Biochemist: The target is a peptidase C39 domain-containing protein, or perhaps one domain of it: MKNPQTRALMIGKYGCLAMCYLYCMGIIPESEGEMIKHISTAMDKGLLDEECTVLNASALLHFFTGKNWHVEKKEIKDISRIKGPTPVRYVYFDEKGKEHGHWVVVEDGKIVFNSISNSVCVKIGKPASARIITLYK

The starting binder is a nanobody, numbered sequentially along its chain: QVKLQESGGGLVQPGGSLRLSCASSVPILYIDLIGWYRQAPGKQRELVAGIVGPDHTIYADSVKGRFTISRDDAKNTVFLQMNSLTTEDTAVYYCNAFLSGFFRSEDYWGQGTQVTVSS

Predicted starting complex, target first:
């Protein structure tokens, strides 16, 4: 880790999927700083890279819960059938055709968690994919 | 609190032009998305055009090439130039400012300005 302030900036900018996973596991911080600390811990353990890429979702979830989880990528067109807490990626395309994406948590067909990075995607975008989390056994 | 005041609506003939203005009580630079929605009778409110941060603009497919969104940062004002209007553009036009917050976001709406395209 080169600089704690640089790490916090990277987490705020790129950490939205990791934050969604932690929210789904019941880690609901009182502040952005608390969430950044959790994500920074995961980076120290090698569960995320320096750009907050989730390297192994099941391992990340196991680290925070002690339980064995399966995570499956699924393309979706709407959130109405989503029951349990589920990370969902919203996307829109700008005038030049560039894709913009952001992850939120959906539960019972509605958004229940949205970090501040690029949340315009939720305002003007559409759901495109989900990470379906199921407990083994 | 963000207050938004629209102006520039009115009655215009098909093929005509109008320019809408939206004055913001805060600098445009501090708003994550500012722009225009419209609601025609019996229809849902739809995005028309928006400015996303300092970076880029977005347009509904139905208005591309006819409408242009722009801003004047010194006046905290966003404009919608509407050209080649048709009766399908008749609606109440609402200015909207969207700001991201931790765990939640905020929407602020103007009161709306009527645009009527009629012979």
């Amino acid at each position: 880790m080169k600089n704690p302030q640089t790490r916090a900036l990277m987490i705020g900018k790129y950490g939205c999927l990791a934050m969604c996973y932690l929210y789904c596991m019941g880690i609901i911080p009182e502040s952005e700083g608390e969430m950044i600390k959790h994500i920074s811990t995961a980076m120290d353990k090698g569960l995320l890279d320096e750009e907050c890429t989730v390297l192994n979702a099941s391992a990340l979830l196991h680290f925070f819960t002690g339980k064995n989880w399966h995570v499956e990528k699924k393309e979706i067109k709407d959130i109405s059938r989503i029951k349990g807490p589920t990370p969902v990626r919203y996307v829109y395309f700008d005038e030049k055709g560039k894709e913009h994406g952001h992850w939120v948590v959906v539960e019972d067909g509605k958004i229940v968690f949205n970090s501040i990075s690029n949340s315009v995607c939720v305002k003007i975008g559409k759901p495109a994919s989900a990470r379906i989390i199921t407990l083994y056994k | 609190q963000v207050k938004l005041q629209e102006s520039g609506g009115g009655l215009v003939q098909p093929g005509g032009s109008l320019r809408l203005s939206c004055a913001s009580s805060v600098p445009i630079l501090y708003i994550d998305l500012i722009g225009w929605y419209r609601q025609a009778p019996g229809k849902q409110r739809e995005l028309v055009a928006g400015i996303v941060g300092p970076d880029h603009t977005i347009y509904a497919d139905s208005v591309k090439g006819r409408f242009t969104i722009s801003r004047d940062d010194a006046k905290n004002t966003v404009f919608l130039q509407m050209n080649s209007l048709t009766t399908e553009d008749t609606a109440v036009y609402y200015c909207n400012a969207f700001l991201s917050g931790f765990f939640r976001s905020e929407d602020y709406w103007g009161q709306g300005t009527q645009v009527t395209v009629s012979s």

Where does it sit?

Structural biologist: Its CDR2 loop meets the target's strand at Tyr92 and the nearby Glu95. CDR3 runs from target Glu32 past Phe113 and Ile116 to a helix bearing Ser119, Val120 and Lys123. All structures and binding outcomes here are computed, not measured.

Biochemist: The first trial makes D32F, F98I and S100Y. Binder Asp32 grazes target Val120, Phe98 lies against Ser119, Val120 and Lys123, and Ser100 touches Ile116 and hydrogen-bonds to Ser119. True or false: these edits boost affinity.

Structural biologist: False; predicted affinity falls sharply, and no reliable pose emerges. Tyrosine may crowd serine's place, but the edits can't be separated.

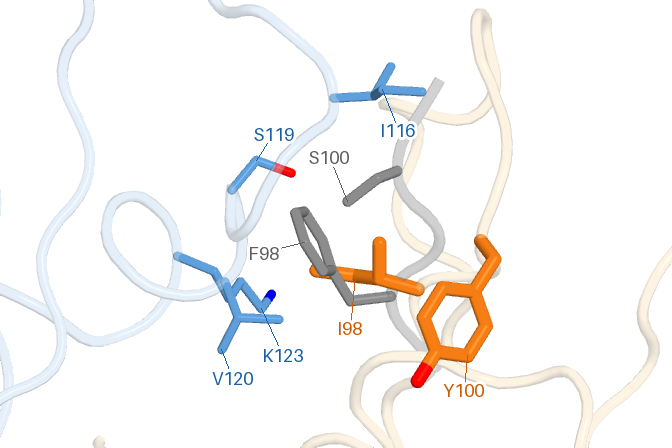
S100Y and F98I overlaid on the earlier pose near target Ile116, Ser119, Val120 and Lys123, with old side chains gray, new ones orange and target residues blue. Throughout, dashed lines are the polar contacts of just the one model drawn; only those that persist from model to model count as bonds in the text.

Biochemist: Next come V52I, I58M, F98D and F102M. Besides Phe98's helix contacts, binder Val52 touches target Val120, Ile58 touches Tyr92, Asp94 and Ile124, and Phe102 touches Ser31, Glu32 and Ile116. What happens to engagement?

Structural biologist: Probably much weaker engagement, with the binder's placement uncertain. Losing two aromatic rings and putting a charge beside target Val120 could both contribute.

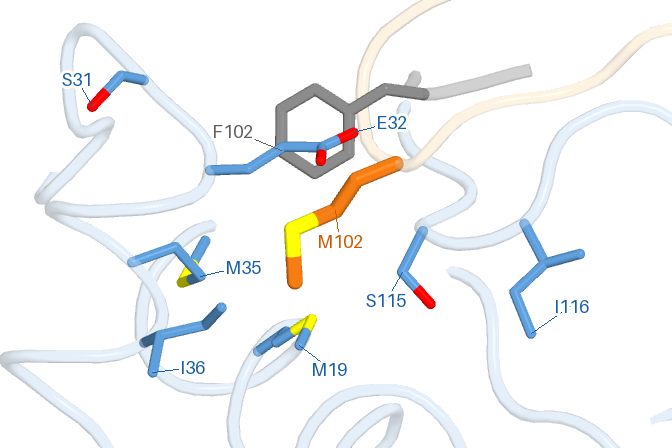
F102M near target Ser31, Glu32, Met35 and Ile116.

Biochemist: After F98W alone, enlarging the ring against target Ser119, Val120 and Lys123, how well does it bind?

Structural biologist: Probably less well than before. No dependable pose is found, so the larger ring may fit poorly in this design.

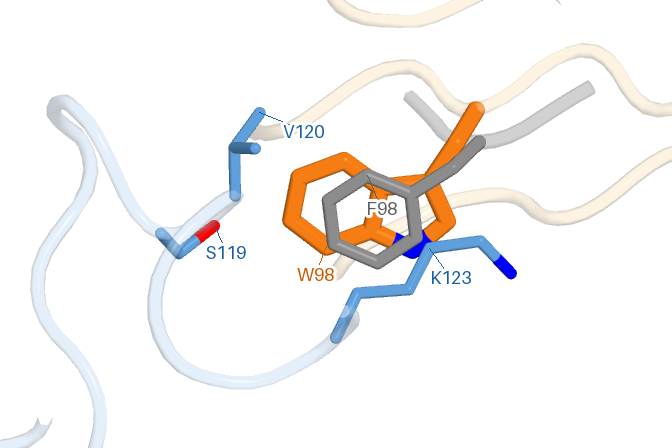
F98W beside target Ser119, Val120 and Lys123.

Biochemist: Binder Leu33 rests on target Val120 and Lys123, Tyr59 on Glu95, and Ser100 by Ile116 and Ser119. With L33S, Y59N and S100D, should we expect improvement?

Structural biologist: No, expect a steep decline, without a settled pose. Smaller residues at binder positions 33 and 59 would plausibly give up packing.

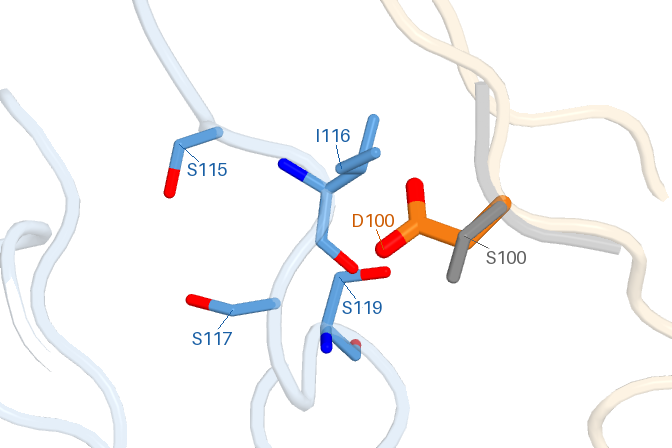
S100D overlaid on the earlier pose near target Ile116 and Ser119.

Biochemist: True or false: L33I alone, changing the leucine against target Val120 and Lys123, strengthens binding.

Structural biologist: False; predicted binding gets much weaker and the pose becomes unreliable. Isoleucine is just as greasy but branches nearer the backbone, suggesting that shape matters here.

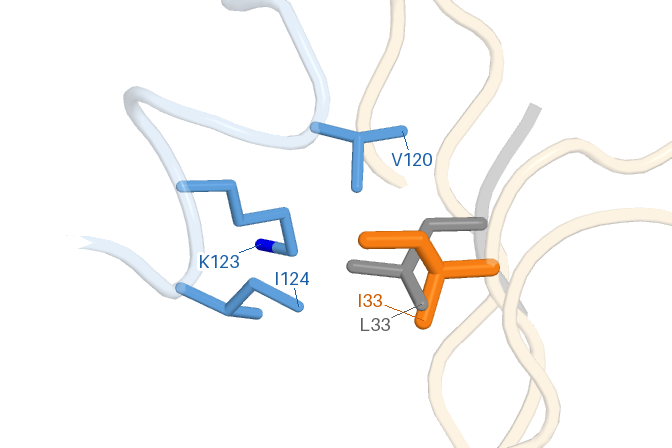
L33I beside target Val120, Lys123 and Ile124.

Biochemist: Consider H56Y, Y59N and S100W. Binder His56 hydrogen-bonds to target Tyr92 and touches Asp94 and His100; Tyr59 meets Glu95, and Ser100 meets Ile116 and Ser119. Would skipping this trial mean missing a better binder?

Structural biologist: No, predicted binding declines heavily, with no clear placement. Larger rings may disrupt the hydrogen bonds of binder His56 and Ser100.

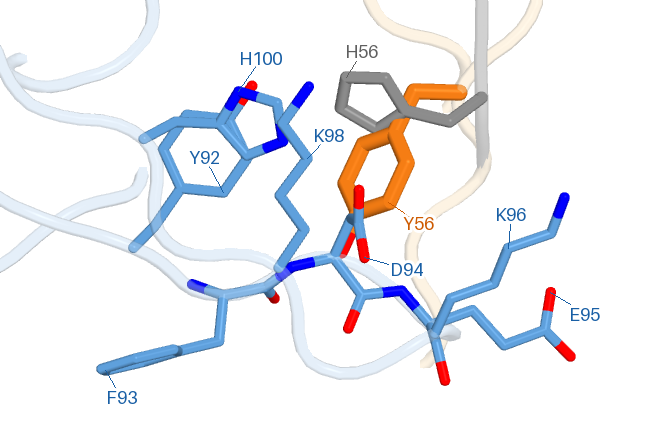
H56Y overlaid on the earlier pose near target Tyr92, Asp94 and His100.

Biochemist: Now Y59R, F98L, R104Q and D107E. Binder Tyr59 touches target Glu95, Phe98 the helix, and Arg104 nothing steadily, while Asp107 forms a salt bridge with Lys123. True or false: affinity rises.

Structural biologist: False; predicted affinity stays level. Binder Arg59 adds a salt bridge and backbone hydrogen bond to target Glu95, and Glu107 keeps the bridge to Lys123. But Leu98 touches only Val120, and binder Asn96 loses its hydrogen bond to Lys123. Gains and losses may cancel, and the starting design stays.

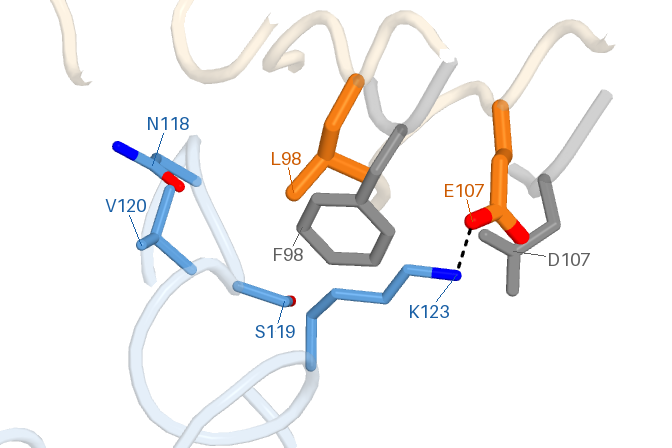
F98L and D107E near target Ser119, Val120 and Lys123.

Biochemist: Take I58Q, Y59R, F102W and F103R. Binder Ile58 touches target Tyr92, Asp94 and Ile124, Tyr59 touches Glu95, Phe102 touches Ser31, Glu32 and Ile116, and Phe103 touches Phe113. What happens to engagement?

Structural biologist: Probably stronger engagement, and all four edits carry forward. Binder Gln58 hydrogen-bonds to the backbone of target Phe93, and Arg59 pairs with Glu95, though binder Thr57 loses its bond there. Trp102 reaches target Met19, Met35 and Phe113 and bonds to Glu30's backbone. Arg103 stays against Phe113 and makes a backbone-to-backbone bond with Asn114. Broader hydrophobic packing and new polar links likely help, but no single edit can claim the credit.

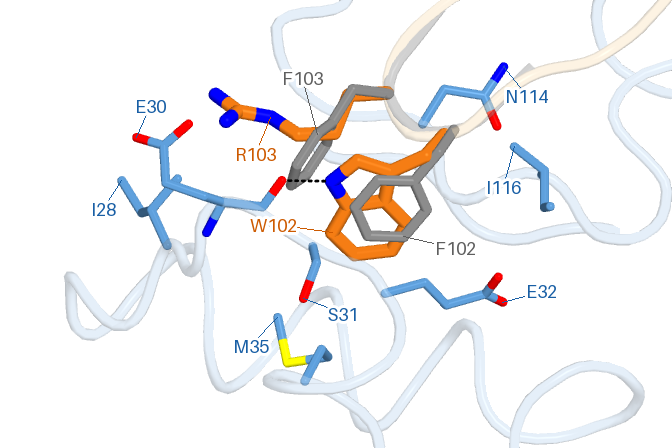
F102W and F103R near target Glu30, Glu32, Met35 and Asn114.

Biochemist: After F98W on this new background, where binder Phe98 still touches target Ser119, Val120 and Lys123, how well does it bind?

Structural biologist: Probably better than before, so it joins the best design so far. Trp98 covers target Val120 and Lys123 and reaches Val122, although binder Val52 leaves Val120. The same edit hurt earlier; perhaps the altered loops now seat the binder so that the larger ring fits.

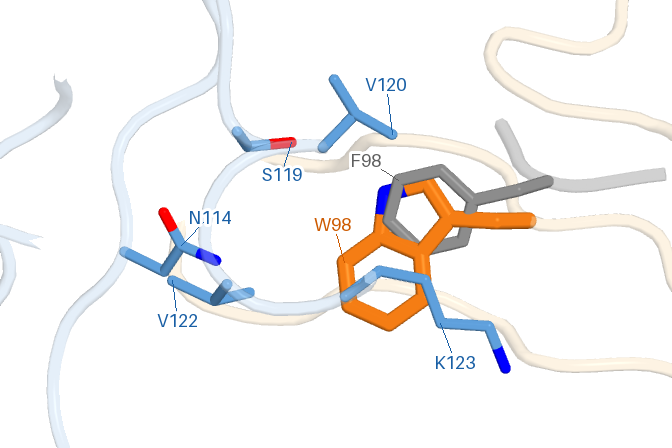
F98W near target Val120, Val122 and Lys123.

Biochemist: Binder Gln58 bonds to target Phe93, Arg59 pairs with Glu95, Trp102 nestles among Met19, Met35 and Phe113, and Arg104 brushes Asn114. With Q58N, R59K, W102V and R104Q, should we expect improvement?

Structural biologist: No, expect a large decline and an uncertain pose. Valine is probably too small for tryptophan's space, and the shorter polar side chains may miss their partners.

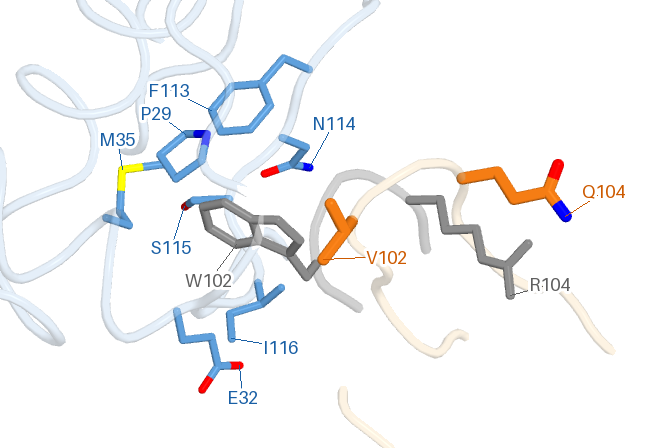
W102V and R104Q near target Met35, Phe113 and Asn114.

Biochemist: True or false: R59K, G101Y and W102N strengthen binding. They replace that same Arg59 and Trp102, plus binder Gly101, which skims target Asn114 and Ile116.

Structural biologist: False; predicted binding weakens greatly, with no trustworthy pose. Small, polar asparagine seems a poor partner for the target's methionines.

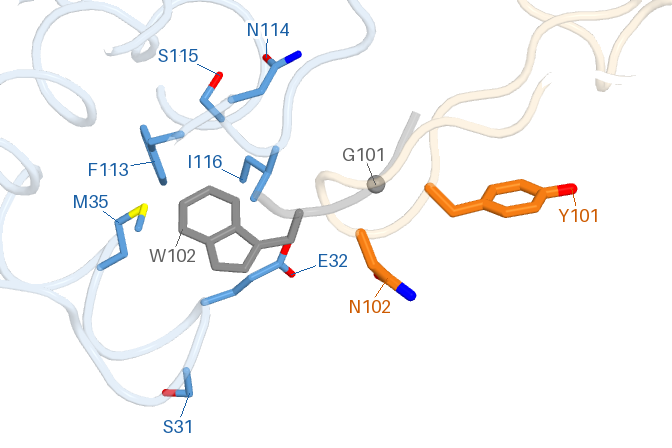
W102N and G101Y near target Met35, Phe113 and Ile116.

Biochemist: What about R59K, W102M and R104F, at the contacts with target Glu95, the methionines and Asn114? Would skipping them mean missing a better binder?

Structural biologist: No, predicted binding drops far, and the pose is unresolved. Methionine lacks tryptophan's flat face and hydrogen-bond donor. Still, all three trials replacing Trp102 include R59K, so the blame can't be divided.

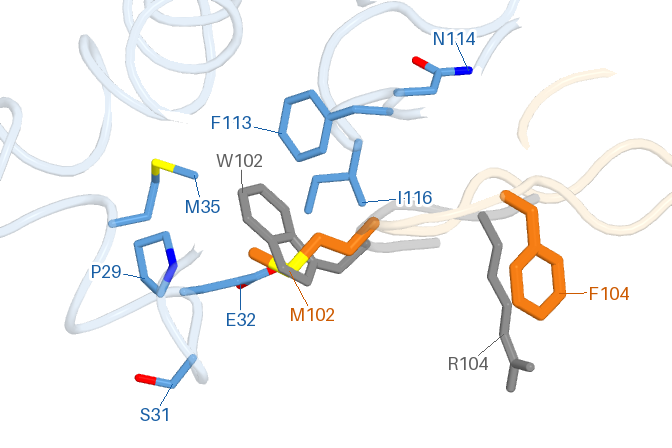
W102M and R104F near target Met35, Phe113 and Asn114.

Biochemist: Binder Ser100 bonds to target Ser119, Arg103 touches Ile28 and Phe113 and bonds to Asn114, and Asp107 pairs with Lys123. True or false: S100A, R103L and D107G boost affinity.

Structural biologist: False; predicted affinity plunges, with no convincing placement. Removing both a hydroxyl and a salt bridge probably loosens the hold on the target helix.

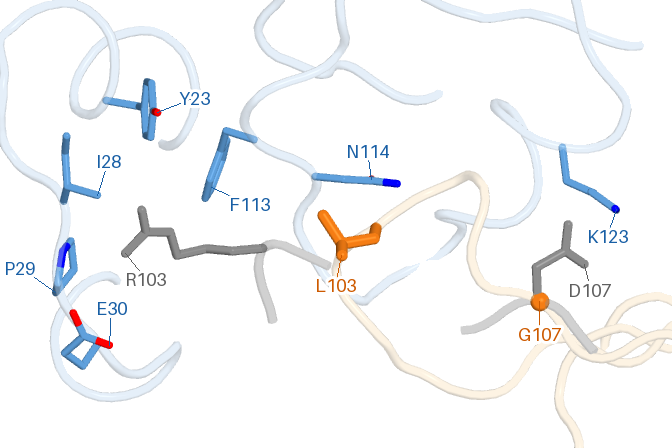
R103L and D107G overlaid on the earlier pose near target Ile28, Phe113 and Lys123.

Biochemist: Binder Gly53, in CDR2, has no steady target contact. What does G53N do to engagement?

Structural biologist: Probably weaker engagement, so we leave it out. Asn53 makes no steady contact either. Binder Val52 regains target Val120, but binder Leu47 loses Ile124 and Arg103 loses Ile28. Glycine may allow a loop shape that asparagine disturbs.

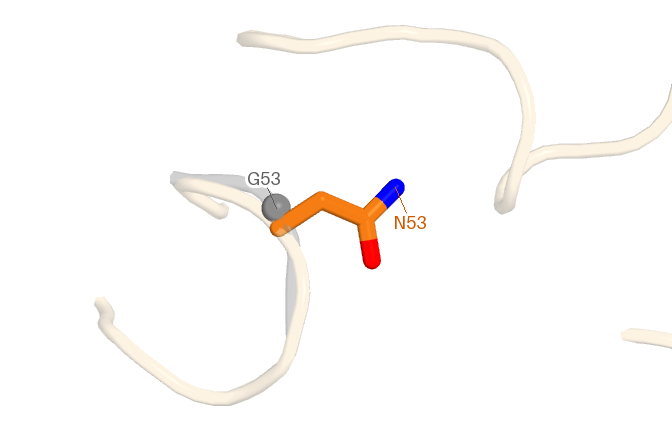
G53N, with no target residue close enough to be drawn.

Biochemist: Binder Pro54 and Leu99 have no steady target contacts, and Gly101 skims target Asn114 and Ile116. After P54G, L99V and G101R, how well does it bind?

Structural biologist: Probably better than before, and all three carry forward. The edited positions gain no contacts themselves. Binder Ser105 gains a hydrogen bond to target Ser119, while binder Leu47 loses Ile124. The loops may settle differently, but the contacts don't fully explain the gain.

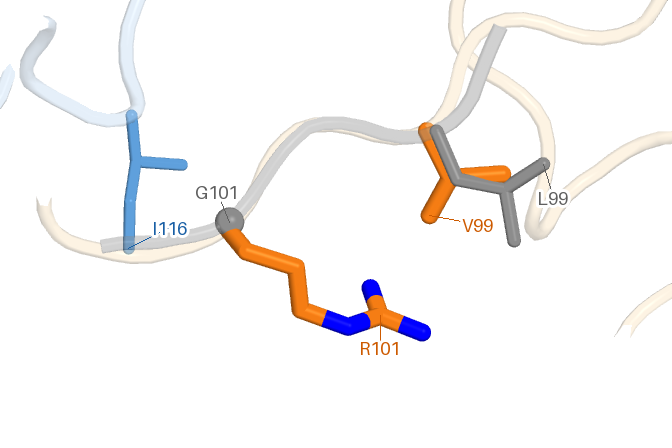
G101R and L99V near target Ile116.

Biochemist: Binder Arg59 pairs with target Glu95, Ser100 bonds to Ile116's backbone and Ser119, and Ser105 also bonds to Ser119. With R59N, S100L and S105E, should we expect improvement?

Structural biologist: No, expect a severe decline, without a firm pose. The likely cost is a salt bridge and two small hydroxyl-bearing side chains.

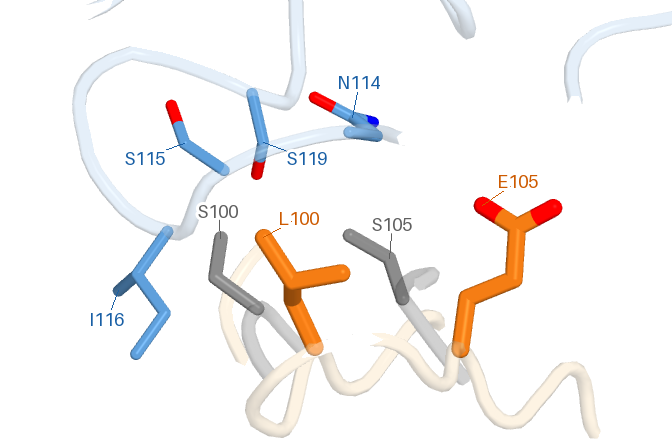
S100L and S105E near target Ile116 and Ser119.

Biochemist: Binder Trp98 now bonds to target Ser119 and covers Val120, Val122 and Lys123; Arg59 meets Glu95, and Arg103 meets Phe113 and Asn114. True or false: R59Y, W98F and R103F strengthen binding.

Structural biologist: False; predicted binding is much weaker, and the placement is doubtful. These reversions remove the charge facing target Glu95 and shrink the ring on the helix, either of which could matter.

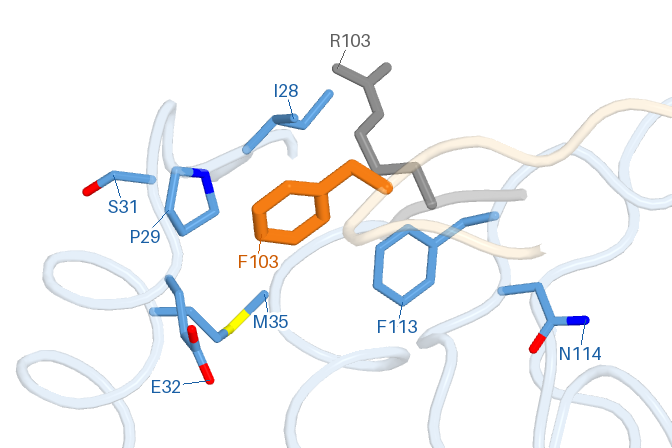
R103F near target Ile28, Phe113 and Asn114.

Biochemist: Consider L33N, Q58L, N96E and R103Y. Binder Leu33 touches target Val120 and Lys123, Gln58 bonds to Phe93, Asn96 bonds to Lys123, and Arg103 meets Phe113 and Asn114. Would skipping them mean missing a better binder?

Structural biologist: No, predicted binding falls steeply, with no reliable pose. Swapping polar and greasy character at binder positions 33 and 58 may mismatch both contacts.

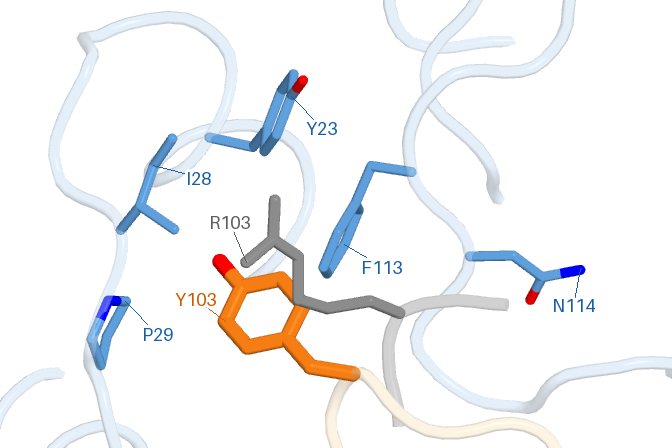
R103Y near target Ile28, Phe113 and Asn114.

Biochemist: Which design is best overall?

Structural biologist: The one carrying P54G, I58Q, Y59R, F98W, L99V, G101R, F102W and F103R. It has a confidently modelled interface and is predicted to bind far better than the start: QVKLQESGGGLVQPGGSLRLSCASSVPILYIDLIGWYRQAPGKQRELVAGIVGGDHTQRADSVKGRFTISRDDAKNTVFLQMNSLTTEDTAVYYCNAWVSRWRRSEDYWGQGTQVTVSS

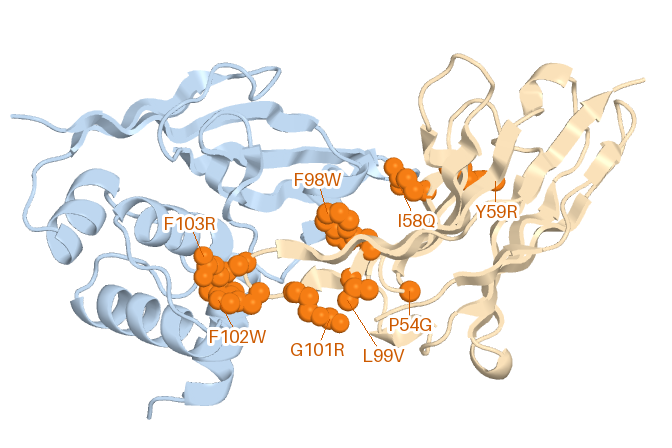
The final complex, with the target pale blue, the binder pale orange and side chains that differ from the start as orange spheres.

Biochemist: So what does this target want from a binder?

Structural biologist: The predictions favor two large aromatic anchors: Trp102 against target Met19, Met35 and Phe113, and Trp98 on the helix at Val120 and Val122. Trp98 helps only in the later background. Around target Lys123, they favor Leu33 for packing, Asn96 for hydrogen bonding and an acid at binder position 107. Small hydroxyls at binder positions 100 and 105 suit target Ser119.

Along the target strand, binder His56 and Gln58 supply hydrogen bonds and Arg59 complements Glu95, while Arg103 lies against target Phe113. Most of these preferences are inferred from contacts and grouped edits. The clearest things to avoid are isoleucine at binder position 33 and asparagine at 53, each predicted to hurt on its own. Be wary too of shrinking Trp102 or replacing Ser100, since every combination that does so is predicted to bind far worse.